# Redesigning a nanobody against a DUF1292 protein

The starting design is a 120-residue nanobody, and its target is a DUF1292 domain-containing protein from Mycoplasmatota.

Target sequence: MNKNIINLDVVDRQLTTSDGEKLYVIFDIEENGEHYLVLTDYDAIIFAKEQDQNLIEVTDEGEIDILVDLTMEFAENNFVLDKDGKSDLMKKLIGNDQGENEA

Starting nanobody: QVQLQESGGGLVQPGGSLRLSCAASGFTLRKYAMNWVRQAPEKGLEWVSAIMGLLGDTYYKDSVKGRFTVSRDNAKNTLYLQMNSLKPEDAAQYYCAKSLQYRPYEYDYRGQGTQVTVSS

The predicted pose of the binder on its target:
């Protein structure tokens, strides 16, 4: 399967938090009546869902486990560009989550 | 290296107030969910409150809702817990805890804690 190349720095993928920080939609999905968004600030992954026209972070472990699986699957099928145009953003984001620090 | 240092505990009477602080270093506090947990004698660790990472949503254990407020100062890289209307059952050693990325209730670091004592 050929991987798609995804640029996050486009208008349709940008969100602004209440304190002015920009977040980018890696992908979104509707599941079981919920609308989930997998977001990044280019440094970390954030899982969110819509609630009453707002976004809240996903805190339920079952929902998180599903979103982790979907994110891994997304990363296997897509190259996501970092700020420098390199196609390794998903490896970096997933590595940070699984990067157990020996220090 | 990651460090968390709690302060602001002490002795208060029922109905009193305390403000706990948690100074963080070695990581950017606002990028992780930060939690307050507490442990009373002969009890297990009990979750109290959380503030989510970049979105900043706050959550509270039911018994403290309306009395406690979690907040943070990103410029000082410091987490706070404002505790009002304290009750004897709130007496405990209070810890701040850093979550793993996107797993807000799984912790990789916590501080040494600060003691809150509520007595007449």
């Amino acid at each position: 399967m050929n991987k798609n190349i995804i640029n996050l720095d486009v208008v349709d993928r940008q969100l602004t938090t209440s304190d002015g920080e920009k977040l980018y939609v890696i992908f979104d999905i509707e599941e079981n009546g919920e609308h989930y968004l997998v977001l990044t600030d280019y440094d970390a992954i954030i899982f969110a869902k819509e609630q009453d026209q707002n976004l809240i972070e996903v805190t339920d472990e079952g929902e998180i486990d599903i979103l982790v699986d979907l994110t891994m699957e997304f990363a296997e099928n897509n190259f996501v560009l970092d700020k420098d145009g390199k196609s390794d953003l998903m490896k970096k984001l997933i590595g940070n989550d699984q990067g157990e620090n020996e220090a | 290296q990651v460090q968390l240092q709690e302060s602001g505990g002490g002795l208060v009477q029922p109905g009193g107030s305390l403000r706990l602080s948690c100074a963080a270093s070695g990581f950017t506090l606002r990028k992780y969910a930060m939690n307050w947990v507490r442990q009373a004698p002969e009890k297990g660790l009990e979750w109290v409150s959380a503030i989510m990472g970049l979105l900043g949503d706050t959550y509270y254990k039911d018994s403290v809702k309306g009395r406690f407020t979690v907040s943070r100062d990103n410029a000082k890289n410091t987490l706070y817990l404002q505790m009002n209307s304290l009750k004897p059952e709130d007496a405990a050693q209070y810890y701040c805890a850093k979550s793993l990325q996107y797993r807000p209730y799984e912790y990789d670091y916590r501080g040494q804690g600060t003691q809150v004592t509520v007595s007449s």

Every structure and outcome here is a computed prediction, untested by experiment. Residues are numbered sequentially along each chain, not by an antibody scheme.

All three binding loops meet an acidic surface with hydrophobic patches. In CDR1, R30 rests against target E21, and K31 forms a salt bridge with target D43. In CDR2, M52, L54 and L55 lie across strands carrying target L23, I46, I56 and E57. CDR3 sets Y102 between a target strand and helix, with R103 against that helix and P104 and Y105 beside target T59.

Each design changes the binder, building on the best design so far, and is compared with it.

## E106->W

E106 in CDR3 sits near another negative charge, target E61. The predicted effect of E106->W is that binding gets weaker, so the starting design stays.

The variant cannot be placed reliably on the target, leaving no contacts to explain the result. Removing a repulsion sounds helpful, but tryptophan may bring more bulk than this spot accepts.

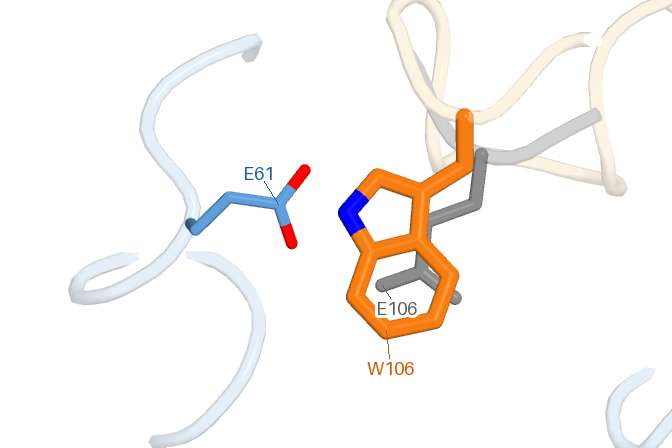
E106->W near target E61, with the old side chain in gray, the new one in orange and the target in blue. Throughout, dashed lines are the polar contacts of just the one model drawn; the text counts only contacts that most of the models share.

## G53->S + Q101->T

G53 in CDR2 grazes target E57, while Q101 in CDR3 touches target A44 and hydrogen bonds to the backbone of I45. The pair of changes is predicted to be roughly neutral for binding and is not kept.

S53 hydrogen bonds to target E57 through both backbone and side chain. The shorter T101 loses the glutamine's contacts and only brushes target D97. A gain in one loop may cancel a loss in the other.

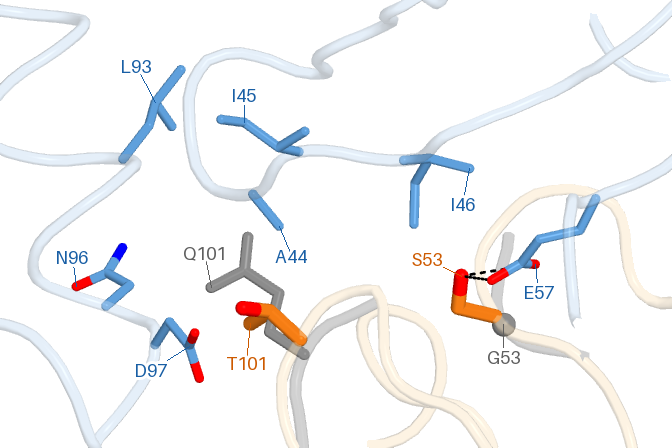
G53->S + Q101->T, with target residues including A44, I45, E57 and D97.

## Y32->R + Y102->F

Y32 in CDR1 has no lasting contact with the target. Y102 lies against target I45, F47, I64, V68 and D97, and hydrogen bonds to D97. The computed result is tighter binding, and both changes carry forward.

R32 forms a salt bridge with target D97, while F102 keeps the ring against I45, F47 and V68. The binder also shifts: Q101 leaves target A44 and bonds to the backbone of L93, and R103 gains a salt bridge with target E61. The benefit may come from dividing the work, with a charge serving the aspartate and a plain ring serving the hydrophobic patch.

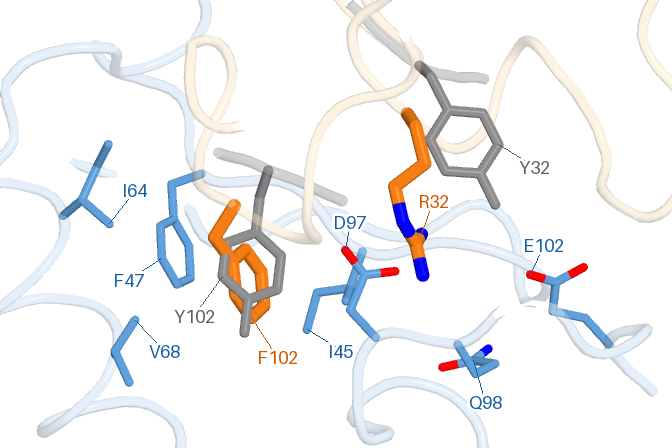
Y32->R + Y102->F, with target residues including I45, F47, V68 and D97.

## M52->R + Y105->M

M52 now rests against target E57 and T59, and Y105 just reaches T59. With both replaced, predicted affinity falls far below that of the best design so far, and the pair is dropped.

No dependable binding arrangement emerges. Arginine looks like a match for a glutamate, but it may be too long to fit here, or CDR3 may need the tyrosine to hold its shape.

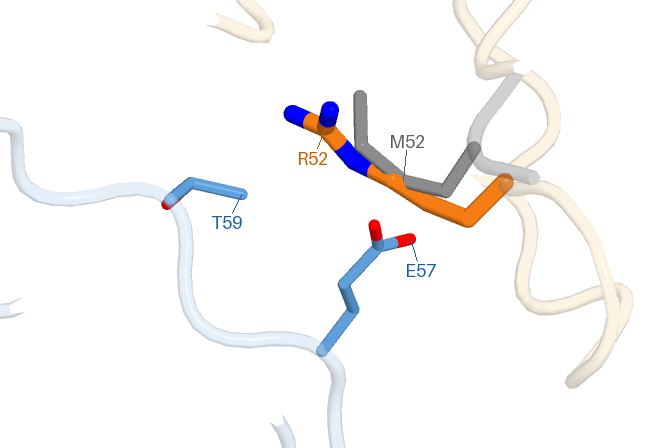
M52->R beside target E57 and T59.

## R30->M

R30 in CDR1 forms a salt bridge with target D41 at this stage. R30->M is expected to make binding weaker, so the arginine stays.

M30 finds no steady partner. Binder K31 picks up target D41, and binder D57 gains contacts with target I56 and the E57 backbone, but R103 loses its bridge to target E61. These adjustments apparently do not make up for removing a positive charge beside an acidic loop.

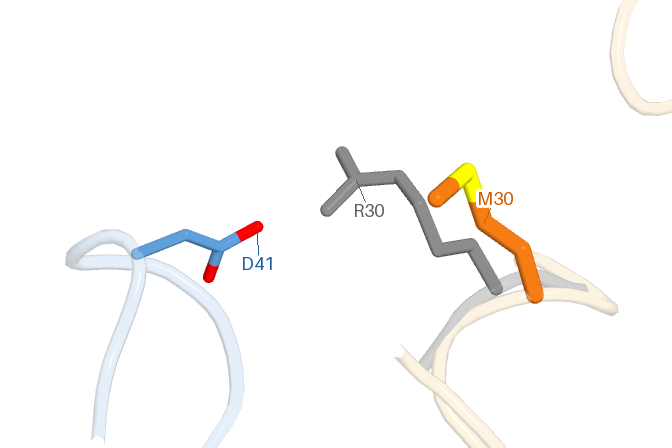
R30->M beside target D41.

## P104->T + Y105->L

In CDR3, P104 sits against target T59, which Y105 touches only lightly. Changing both is predicted to be strongly unfavorable for binding, and neither change is kept.

The binder's position becomes uncertain. Proline restricts the backbone and an aromatic ring can brace a loop, so these residues may do more for the shape of CDR3 than their modest contacts suggest.

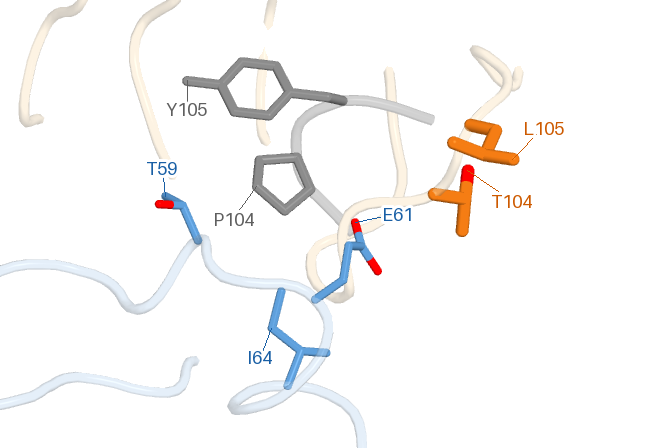
P104->T + Y105->L laid onto the earlier design's pose, near target T59, E61 and I64.

## L55->V + R103->L

Binder L55 nestles among target I46, L55, I56 and E57. R103 forms salt bridges with target E61 and D65 and leans on I64. Binding is computed to be far weaker for this pair, which is discarded.

There is no trustworthy complex to inspect. Valine may be too short to fill the leucine's space, and leucine at 103 offers nothing polar to the helix's acids. Either could be responsible.

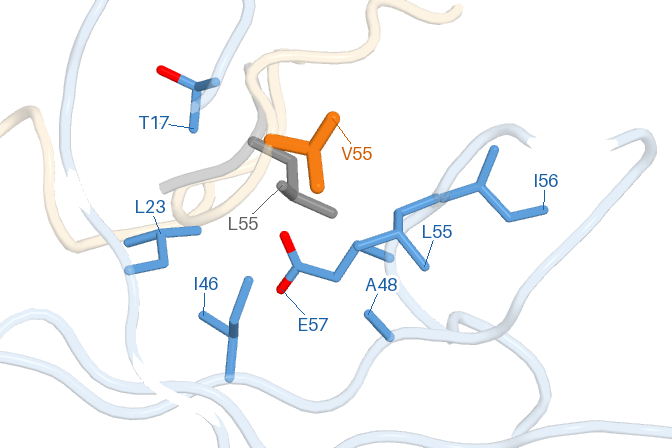
L55->V laid onto the earlier design's pose, with target residues including I46, L55, I56 and E57.

## F102->V + P104->Y

F102 covers target I45, F47 and V68, and P104 touches target T59. This variant's modelled affinity is much lower than that of the best design so far, so both residues stay as they were.

The prediction does not settle on a placement. A small valine could leave the hydrophobic patch uncovered, while tyrosine in place of proline could crowd or loosen the loop.

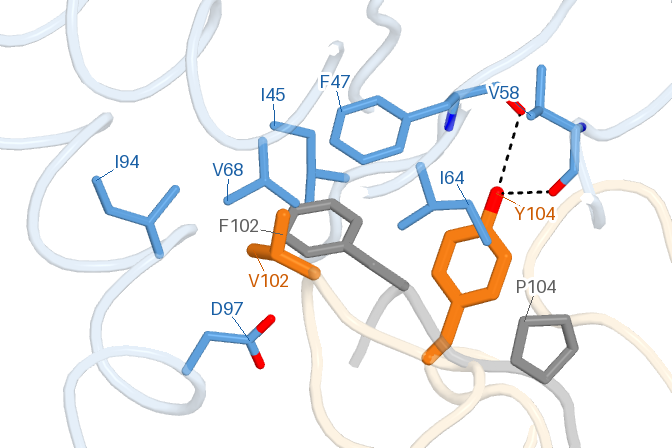
F102->V + P104->Y, with target residues including I45, F47, I64 and V68.

## M52->T + R103->Y

M52 contacts target E57 and T59, while R103 pairs with target E61 and D65 and touches I64. The predicted effect of the two changes is stronger binding, and both carry forward.

T52 touches target E57 and hydrogen bonds to it. The backbones of binder L54 and L55 now bond to E57 too, and binder D57 meets target I56. Y103 lies along target E61, I64 and V68 and hydrogen bonds to D65.

The smaller threonine may let CDR2 settle against the strand, while tyrosine suits a helix face that is part hydrophobic and part acidic. Their contributions cannot be separated.

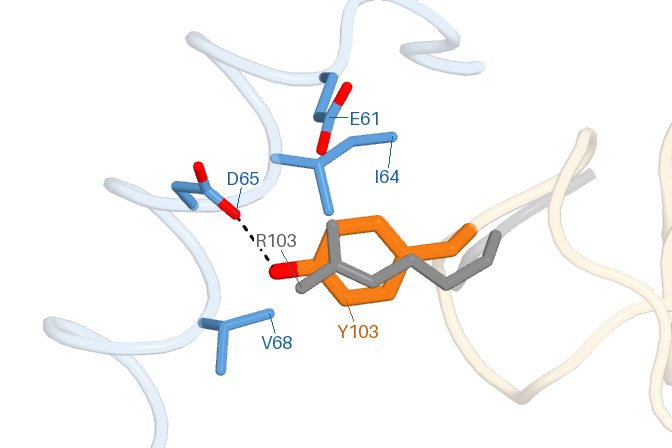
R103->Y with target E61, I64, D65 and V68.

## L55->M + F102->W

Binder L55 sits among target I46, L55, I56 and E57, and F102 lies on target I45, F47 and V68. The combination is predicted to be highly unfavorable for binding and is set aside.

The new contacts cannot be read with confidence. Both replacements remain hydrophobic, so shape is a plausible cause: methionine is longer and more flexible than leucine, and tryptophan is larger than phenylalanine.

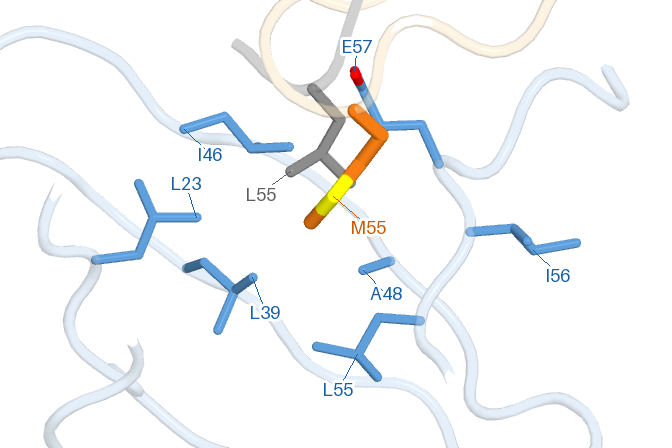
L55->M, with target residues including L23, I46, L55 and E57.

## L55->Y

Here binder L55 changes alone, at its site against target I46 and the strand from L55 to E57. The computed outcome is far weaker binding, and leucine is retained.

The binder no longer has a well-defined position. A long, rigid ring with a hydroxyl probably fits poorly in a hydrophobic space that accommodates leucine.

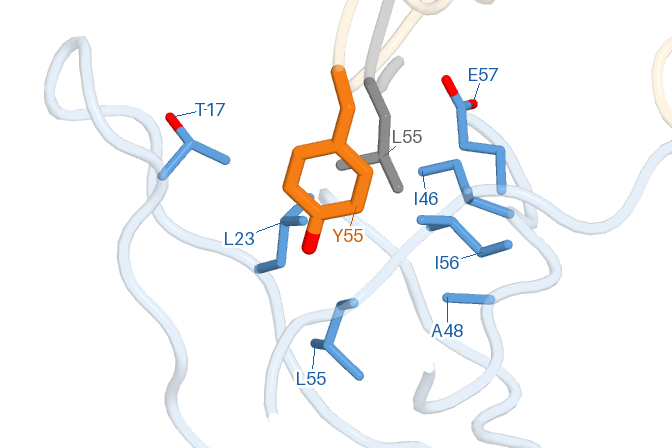
L55->Y, with target residues including T17, L23, I46 and L55.

## L54->H + F102->L

L54 touches target D41 and I46, and its backbone bonds to E57. F102 still covers target I45, F47 and V68. With both changed, predicted affinity drops sharply relative to the best design so far, which stands.

No reliable pose shows why. Histidine may be too polar beside target I46, and leucine may not replace the broad, flat surface of phenylalanine.

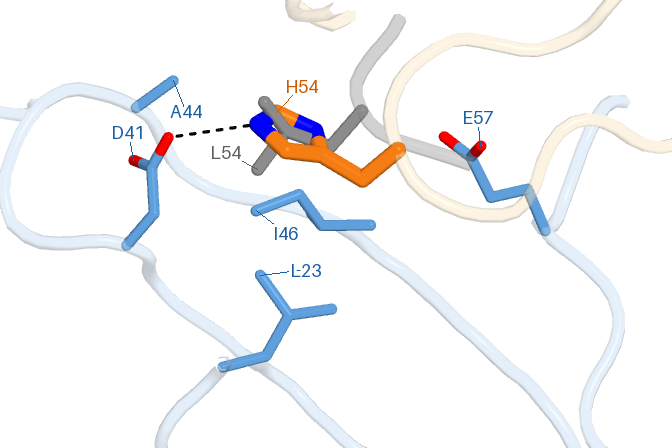
L54->H with target L23, D41, A44, I46 and E57.

## D57->N + Y103->F

Binder D57 touches target I56 and hydrogen bonds to the backbone of target E57. Y103 lies along the target helix and bonds to D65. The expected effect is that binding gets much weaker, and the pair is rejected.

Although both changes are chemically small, the modelled complex becomes unreliable. Phenylalanine lacks the hydroxyl that can bond to D65, and asparagine alters both charge and hydrogen bonding, so either polar contact may matter.

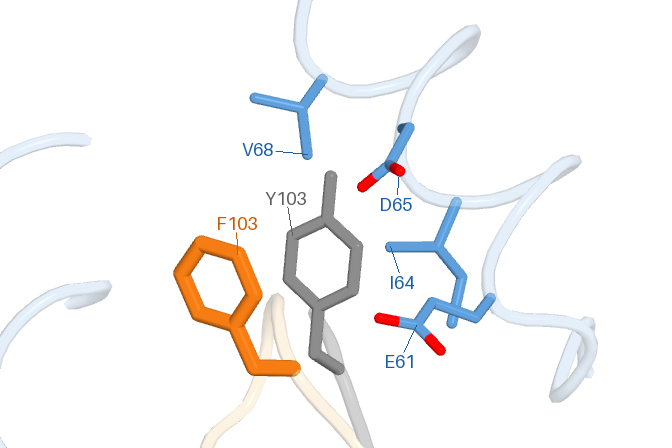
Y103->F with target E61, I64, D65 and V68.

## T52->H + L55->I

T52 hydrogen bonds to target E57, as does the backbone of binder L55, whose side chain lies by target I46 and L55. This pair is modelled as very unfavorable for binding and goes no further.

The placement is too uncertain to supply contacts. Histidine could push CDR2 off the strand, and isoleucine, which branches closer to the backbone than leucine, could disturb the fit.

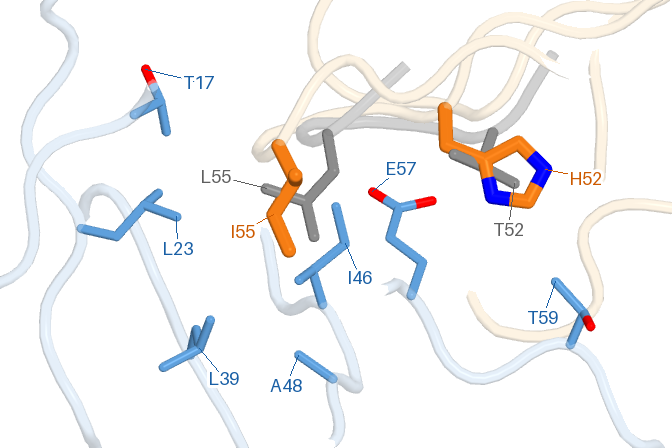
T52->H + L55->I, with target residues including L23, I46, E57 and T59.

## G26->K + K31->H

In CDR1, G26 makes no stable target contact, while K31 touches target D43 and A44 and forms a salt bridge with D43. The computed outcome is weaker binding, so neither change is adopted.

K26 finds no partner either. H31 still touches target D43 and A44 but trades the salt bridge for a hydrogen bond to D41, and binder R30 comes to rest on target E21. The lost charge pairing may be the cost, though replacing glycine could also strain the loop.

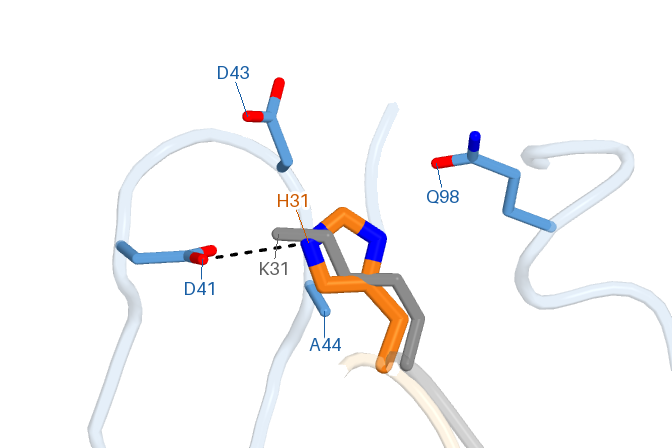
K31->H with target D41, D43, A44 and Q98.

## G53->A

G53 now hydrogen bonds to target E57 through its backbone. With alanine here, predicted affinity rises above that of the best design so far, and the change is kept.

A53 makes the same bond, so the contacts do not explain the gain. Alanine may steady CDR2 by limiting backbone freedom. Serine could have done likewise, but it was tried only alongside Q101->T and in an earlier design.

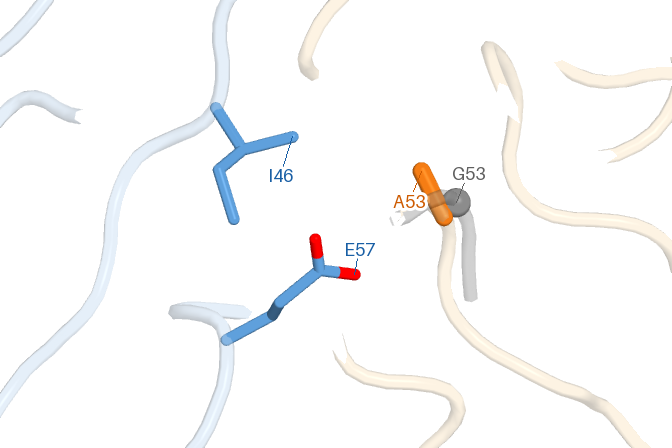
G53->A near target I46 and E57.

## The resulting nanobody

The best design overall carries Y32->R + M52->T + G53->A + Y102->F + R103->Y. It is predicted to bind far better than the start, with a confidently modelled interface.

Final sequence: QVQLQESGGGLVQPGGSLRLSCAASGFTLRKRAMNWVRQAPEKGLEWVSAITALLGDTYYKDSVKGRFTVSRDNAKNTLYLQMNSLKPEDAAQYYCAKSLQFYPYEYDYRGQGTQVTVSS

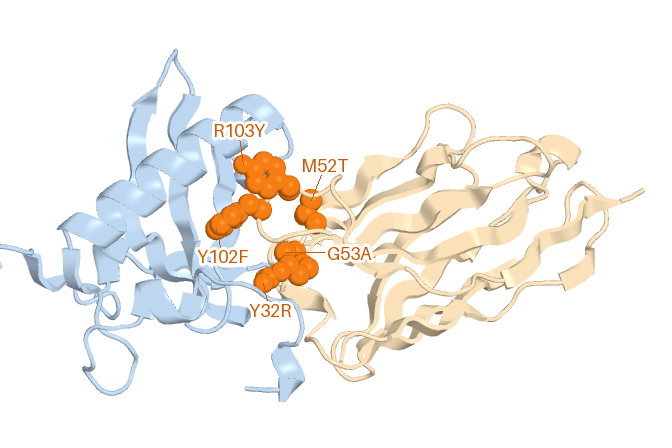
The whole final complex, with the target in pale blue, the binder in pale orange and the side chains that differ from the start as orange spheres.

## What this target wants from a binder

In CDR1, the predictions favor positive side chains facing the target's acids. R30 pairs with target E21 and D41, K31 lies against D43, and R32 pairs with D97, as does binder K98 from CDR3.

In CDR2, they favor compact residues, T52 and A53, followed by leucines at 54 and 55. This stretch hydrogen bonds to target E57, largely through its backbone, while the leucines cover target I46. Binder D57 adds a bond to the same strand.

In CDR3, they favor phenylalanine at 102 on target I45, F47 and V68, and tyrosine at 103, where a ring can lie along the helix and a hydroxyl can reach D65. P104 and Y105 are best left in place, since every design that alters them fares far worse, though neither is changed alone.

The single changes argue against tyrosine at 55, tryptophan at 106 and exchanging the charge at 30 for methionine. The paired changes suggest, less directly, avoiding large polar residues at 52 and treating no hydrophobic swap at 55 or 102 as safe. At those two positions, predicted binding appears to depend on shape as well as hydrophobicity.